Student: How can a nanobody grip a helical surface where greasy leucines and a phenylalanine lie among histidines, asparagines and glutamates? It must cover the nonpolar groups without leaving the polar ones short of partners. The target is the mite allergen Blo t 21.

Target sequence: LPVSNDNFRHEFDHMIVNTATQRFHEIEKFLLHITHEVDDLEKTGNKDEKARLLRELTVSEAFIEGSRGYFQRELKRTDLDLLEKFNFEAALATGDLLLKDLKALQKRVQDSE

Starting nanobody: QVQLVESGGGVVQPGRSLRLSCAASGFLSIFLVMGWYRQAPGKQRELVASIVPSGNSTYYADSVKGRFTISRDNSKNTMYLQMNSLKPEDTAVYYCAKALGIGSPSNAEVWGQGTQVTVSS

The two are predicted to dock like this:
Amino acid sequence: LPVSNDNFRHEFDHMIVNTATQRFHEIEKFLLHITHEVDDLEKTGNKDEKARLLRELTVSEAFIEGSRGYFQRELKRTDLDLLEKFNFEAALATGDLLLKDLKALQKRVQDSE
Amino acid sequence: QVQLVESGGGVVQPGRSLRLSCAASGFLSIFLVMGWYRQAPGKQRELVASIVPSGNSTYYADSVKGRFTISRDNSKNTMYLQMNSLKPEDTAVYYCAKALGIGSPSNAEVWGQGTQVTVSS
Repeated sequence: LPVSNDNFRHEFDHMIVNTATQRFHEIEKFLLHITHEVDDLEKTGNKDEKARLLRELTVSEAFIEGSRGYFQRELKRTDLDLLEKFNFEAALATGDLLLKDLKALQKRVQDSE
Repeated sequence: QVQLVESGGGVVQPGRSLRLSCAASGFLSIFLVMGWYRQAPGKQRELVASIVPSGNSTYYADSVKGRFTISRDNSKNTMYLQMNSLKPEDTAVYYCAKALGIGSPSNAEVWGQGTQVTVSS
């Protein structure tokens, strides 16, 4: 498909960053929401809740890791403008820190009795 | 939950400097994109500067490039805006924000209360 103008590529790059950022925001809200569920799990040891939380954390982890790989590859491009480069770097850095918080909750869930 | 509290505003003469601070608290408080916005009377809130979670990349509005420097100290959960060579047109309420990305103020998830900066003779 011919690129009829440069705006299509820029629009696509903006869409991808916005999508990933929105999903990161949803994951952050999810982690904040489940913090008291993890607190409760540590008290009760409910096996069904443990399994559910691990499953949901694994799905989120996979998205973050996939996004990291994508943006790492895209940052090798030489056609990014300054704003696009910043947004890709921001998405990558955000994913890294969100992954750190996710793994901390994941360990608490895994370690529950 | 995330809370943002700005400080460091004041009244200064043109050519002087101010340093704004934004203290963040909460479980995932400071690890997303952070930025400074400002709103002058009768105008829309505008992006001034943004910084990635790691601190390694920054973005500045053209009107402040070379005069303002954004930074963050993650050990203190604090973001800073060093404002040098202040001009009367920098007069505004300055807000720190946790944003989903660079762009419209409507993309900001969490806002601070704001701190007034007034540059006048």

Tutor: We number each chain sequentially, without an antibody scheme. All structures and shifts in binding here are computed, and none is checked by experiment.

Student: The start is our first baseline, meaning the best design so far. What does F27W/T58W do?

Tutor: The starting pose is uncertain, so the binder's Phe27 in CDR1 and Thr58 in CDR2 have no assignable partners. The predicted effect is neutral, and the baseline stays. With two tryptophans, the pose remains unresolved.

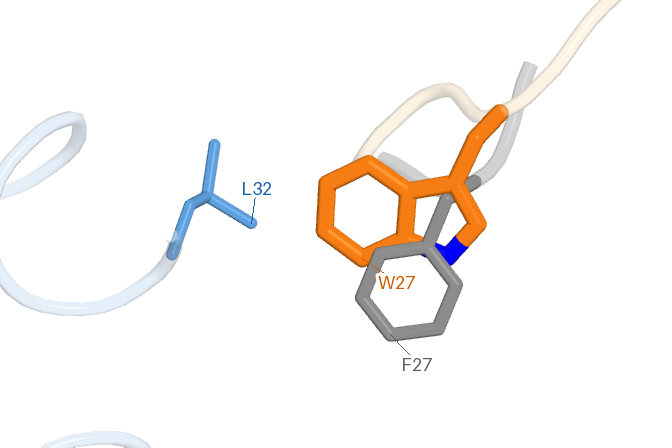
F27W near target Leu32, with the old binder laid onto the new pose, the old side chain gray, the new one orange and the target blue. Dashes in these pictures mark polar contacts in a single prediction; the text counts only contacts that most of the models share.

Student: What about L28N in CDR1?

Tutor: The binder's Leu28 likewise has no reliable contacts. The replacement is expected to help and enters the baseline. A pose now emerges, but Asn28 makes no lasting contact, so the interface doesn't explain the gain.

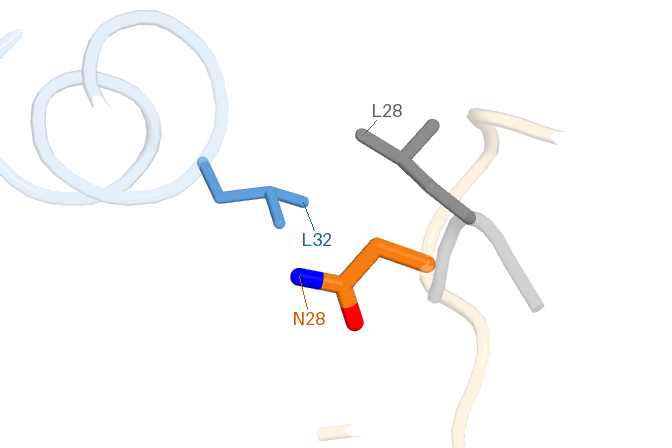
L28N near target Leu32, with the old binder laid onto the new pose.

Student: And N107L in CDR3?

Tutor: Asn107 grazes target Asn18. The predicted effect is negative, so asparagine stays. The pose becomes uncertain again, perhaps because leucine cannot hydrogen-bond in this polar neighborhood.

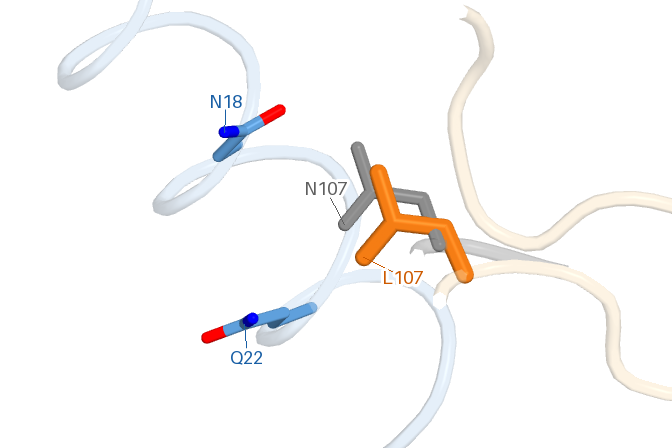
N107L beside target Asn18 and Gln22.

Student: How does G55T/G101F/N107D/A108I fare?

Tutor: The binder's Gly55 in CDR2 and Ala108 in CDR3 lack regular partners. Gly101 brushes target Asn87 and Ala90, and Asn107 brushes target Asn18. This trial is expected to help greatly, and all four replacements carry forward.

The pose shifts. Phe101 lies against target His14, Val17, Asn18 and Asn87, and Asp107 hydrogen-bonds to that histidine. Thr55 skims target Ala93, while Ile108 stays free. Elsewhere, binder Ile30 gains a backbone hydrogen bond to target Glu28, and Ser57 loses its bond to target Glu89. The ring plausibly fills space that glycine leaves empty, but this trial cannot apportion credit.

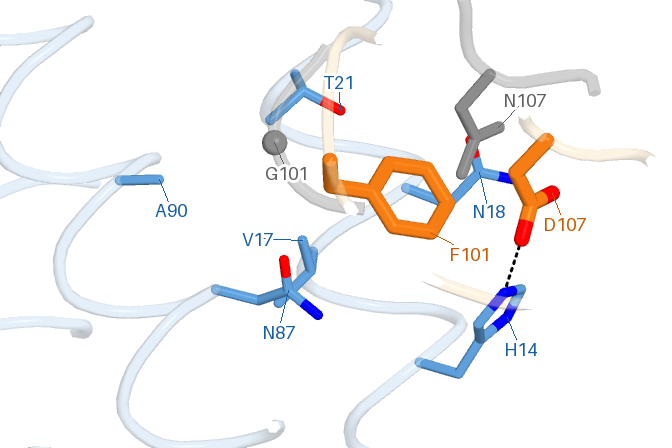
G101F/N107D among target His14, Val17, Asn18, Thr21, Asn87 and Ala90.

Student: What happens with F31N/S50W?

Tutor: Phe31 in CDR1 has no consistent partner, whereas Ser50 in CDR2 rests against target Phe86. The predicted effect is strongly negative, and both are dropped. No dependable pose remains. Tryptophan may be too large for the serine's space, though losing Phe31 could also matter.

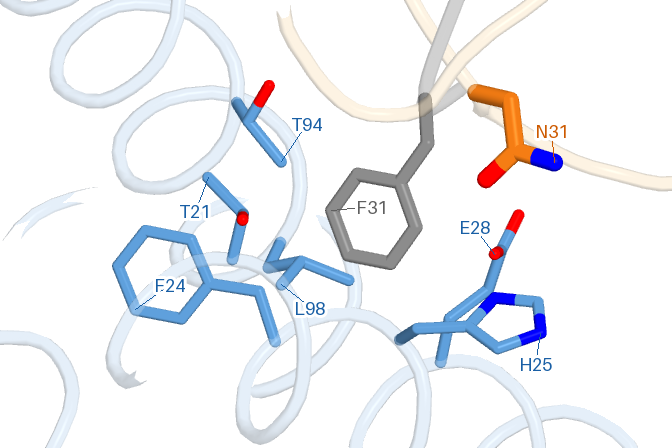
F31N with target Thr21, Phe24, His25, Glu28, Thr94 and Leu98.

Student: And F31P alone?

Tutor: This removes the same unengaged ring. It is expected neither to help nor to hurt, so the baseline stands. Pro31 meets target Leu97, while binder Ile30 loses its backbone bond to target Glu28. Gains and losses may cancel, and the ring itself seems dispensable.

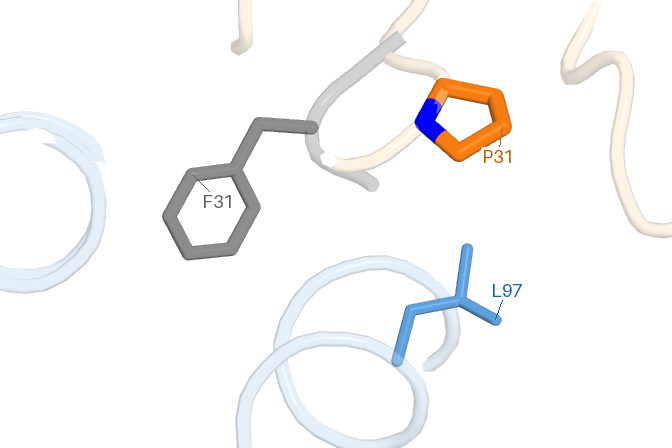
F31P near target Leu97, with the old binder laid onto the new pose.

Student: What does F101S do?

Tutor: Phe101 covers target His14, Val17, Asn18 and Asn87. Serine is expected to hurt and is not kept. It hydrogen-bonds to target Asn18, but that apparently cannot make up for the ring's broad packing.

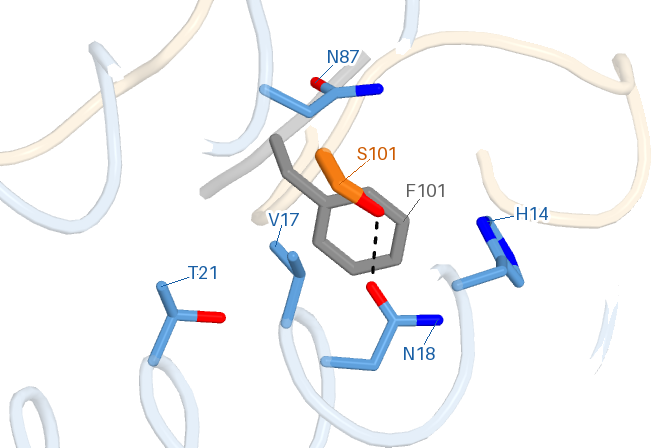
F101S among target His14, Val17, Asn18, Thr21 and Asn87.

Student: How about S57M/T58Y in CDR2?

Tutor: Both old residues lightly touch target Phe86, and Ser57 also skims target Glu89. The predicted effect is neutral, leaving the baseline unchanged. Met57 packs against both target residues, while Tyr58 remains peripheral. The added packing brings no evident net gain.

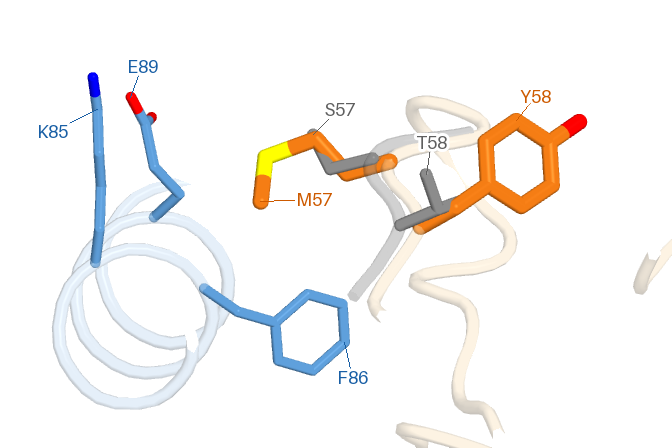
S57M/T58Y beside target Lys85, Phe86 and Glu89.

Student: What comes of F31D/S50F/T55Y/Y59W?

Tutor: The binder's Phe31 is unengaged, Ser50 meets target Phe86, Thr55 grazes target Ala93, and Tyr59 in CDR2 lies across target Leu82, Leu83 and Phe86. The set is expected to hurt badly and is discarded. The binder can no longer be placed reliably. Crowding around target Phe86 would fit both trials that enlarge Ser50, though neither isolates it.

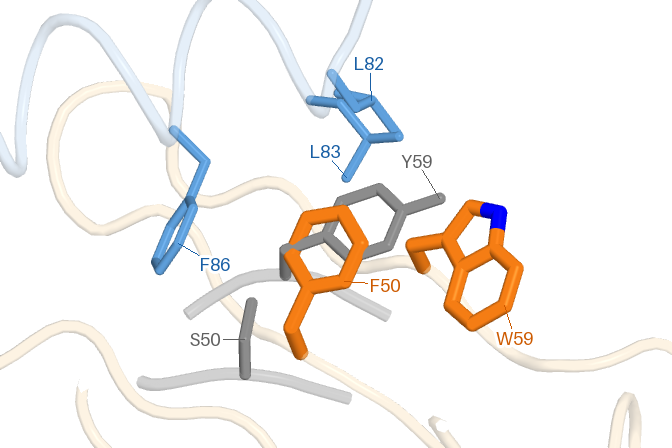
S50F/Y59W beside target Leu82, Leu83 and Phe86.

Student: And S54T/F101Y?

Tutor: Ser54 in CDR2 just reaches target Ala93 and Leu97, and Phe101 occupies its patch around target Val17. The prediction is essentially unchanged, so neither is adopted. Thr54 still brushes target Ala93, and Tyr101 packs against target His14, Val17 and Asn87. Either aromatic ring seems to suit that spot.

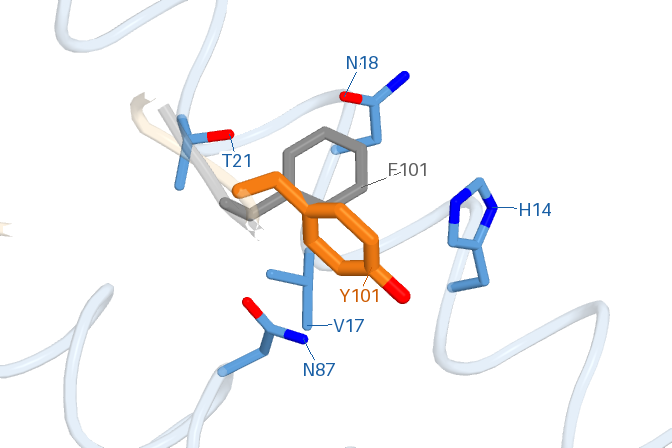
F101Y among target His14, Val17, Asn18, Thr21 and Asn87.

Student: What about I30T/I102V?

Tutor: Ile30 in CDR1 contacts target Glu28, Leu97 and Leu98, with a backbone bond to the glutamate. Ile102 in CDR3 contacts target Leu83 and Phe86, with a backbone bond to target Asn87. The predicted effect is positive, giving a new baseline.

Both backbone bonds survive. Thr30 gives up the leucines but adds a hydrogen bond to target Glu28, while binder Leu32 picks up target Leu97. Val102 keeps target Phe86. A hydroxyl facing a carboxylate is a plausible benefit, although the two replacements are not separated.

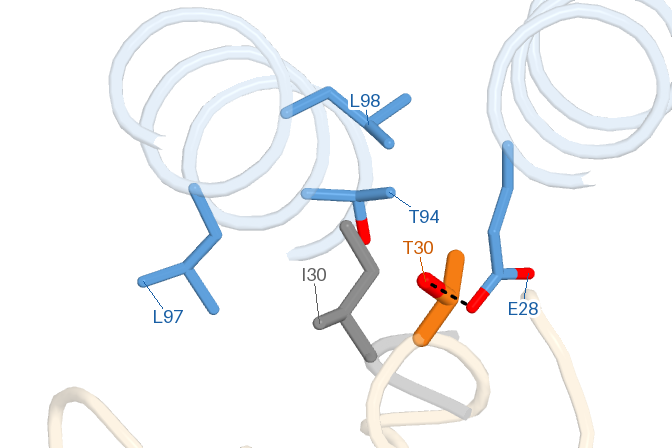
I30T with target Glu28, Thr94, Leu97 and Leu98.

Student: What does T58Y do by itself?

Tutor: Thr58 has only a glancing contact with target Phe86. On this baseline, tyrosine is expected to hurt, so threonine stays. Tyr58 engages no more closely, leaving no local explanation. Distant contacts rearrange, including the loss of binder Leu32's packing against target Leu97, which may contribute.

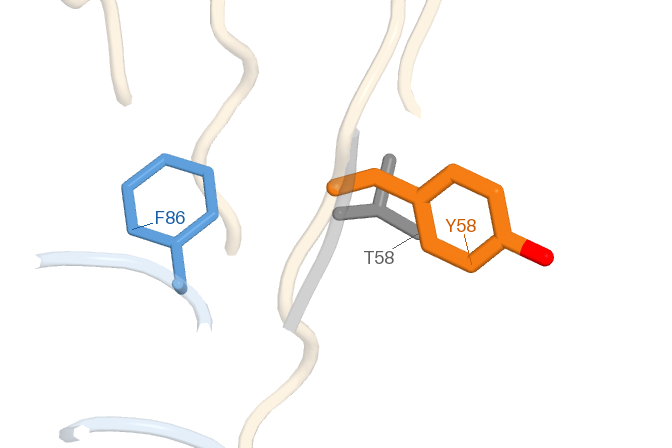
T58Y beside target Phe86.

Student: And S57H/V102Y?

Tutor: Ser57 skims target Phe86 and Glu89, while Val102 rests on target Phe86 and bonds through its backbone to target Asn87. Here the predicted effect is negative, and the baseline holds. His57 hydrogen-bonds to target Glu89, and Tyr102 keeps valine's partners. Those contacts don't explain the decline, though the extra bulk may disturb the fit elsewhere.

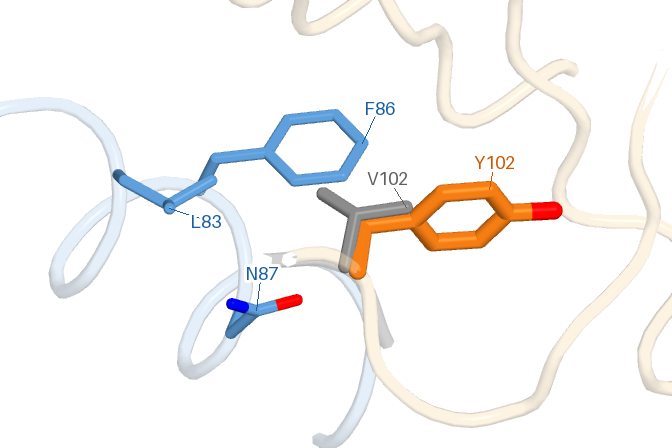
V102Y beside target Leu83, Phe86 and Asn87.

Student: How does F101V/D107G turn out?

Tutor: Phe101 now spans target His14, Val17, Asn18, Thr21 and Asn87, and Asp107 only grazes the histidine. The pair is expected to hurt and is left behind. Val101 keeps those partners except target Thr21, Gly107 brushes target Asn18, and binder Thr30 loses a hydrogen bond to target Glu28. A preference for a ring at 101 fits the serine and tyrosine trials too, but removing the aspartate may share the blame.

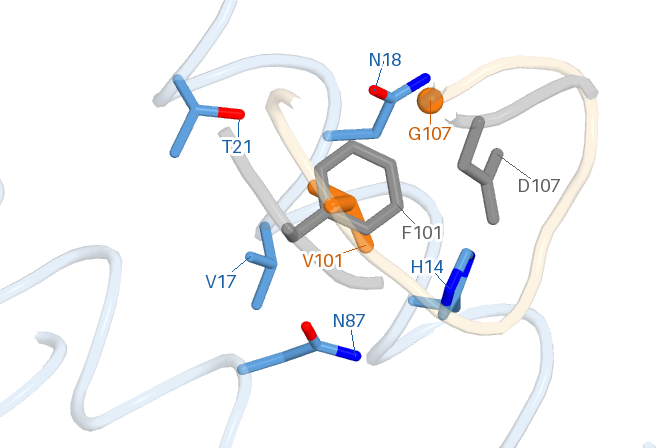
F101V/D107G among target His14, Val17, Asn18, Thr21 and Asn87.

Student: What about V52I/L100Y?

Tutor: Val52 in CDR2 sits against target Phe86 and Ala90, and Leu100 in CDR3 against target Thr21. The predicted effect is positive, and both are kept. Ile52 additionally reaches target Glu89. Tyr100 packs against target Thr21, His25 and Thr94 and hydrogen-bonds to target His25 and Glu28. Binder Ser57 also regains its bond to target Glu89. A ring with a polar tip seems well matched to this mixed patch, though either replacement could drive the gain.

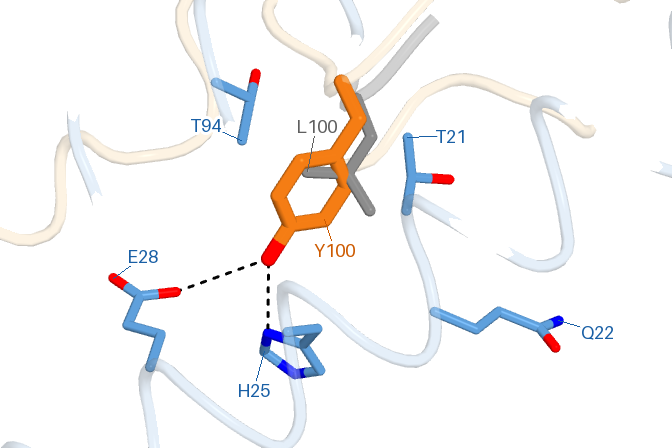
L100Y among target Thr21, Gln22, His25, Glu28 and Thr94.

Student: Which design is best overall?

Tutor: The one carrying L28N/I30T/V52I/G55T/L100Y/G101F/I102V/N107D/A108I. Relative to the start, the predicted effect is strongly positive, and the interface is modelled with confidence.

Final sequence: QVQLVESGGGVVQPGRSLRLSCAASGFNSTFLVMGWYRQAPGKQRELVASIIPSTNSTYYADSVKGRFTISRDNSKNTMYLQMNSLKPEDTAVYYCAKAYFVGSPSDIEVWGQGTQVTVSS

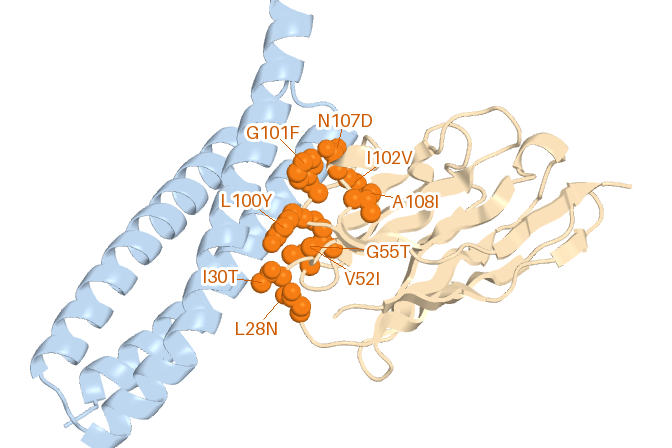
The whole final complex, with the target pale blue, the binder pale orange and side chains that differ from the start as orange spheres.

Student: So what does this target want from a binder?

Tutor: The predictions favor aromatic rings in CDR3: phenylalanine or tyrosine at 101, over target Val17 and Asn87, and tyrosine at 100, reaching target His25 and Glu28. They also favor surrounding target Phe86 with the binder's small Ser50, aliphatic Val33, Ile52 and Val102, and aromatic Tyr59, while binder Leu32 covers target Ala93 and Leu97.

Polar groups find partners in the preferred model: Thr30 with target Glu28, Ser57 with target Glu89, Asp107 with target His14, and the Val102 backbone with target Asn87. Binder Asn28 is favored too, for unclear reasons.

The predictions argue against shrinking binder position 101, or placing leucine at 107 or tyrosine alone at 58. Large rings at 50 and 102 also look unfavorable, though that evidence comes only from combined replacements.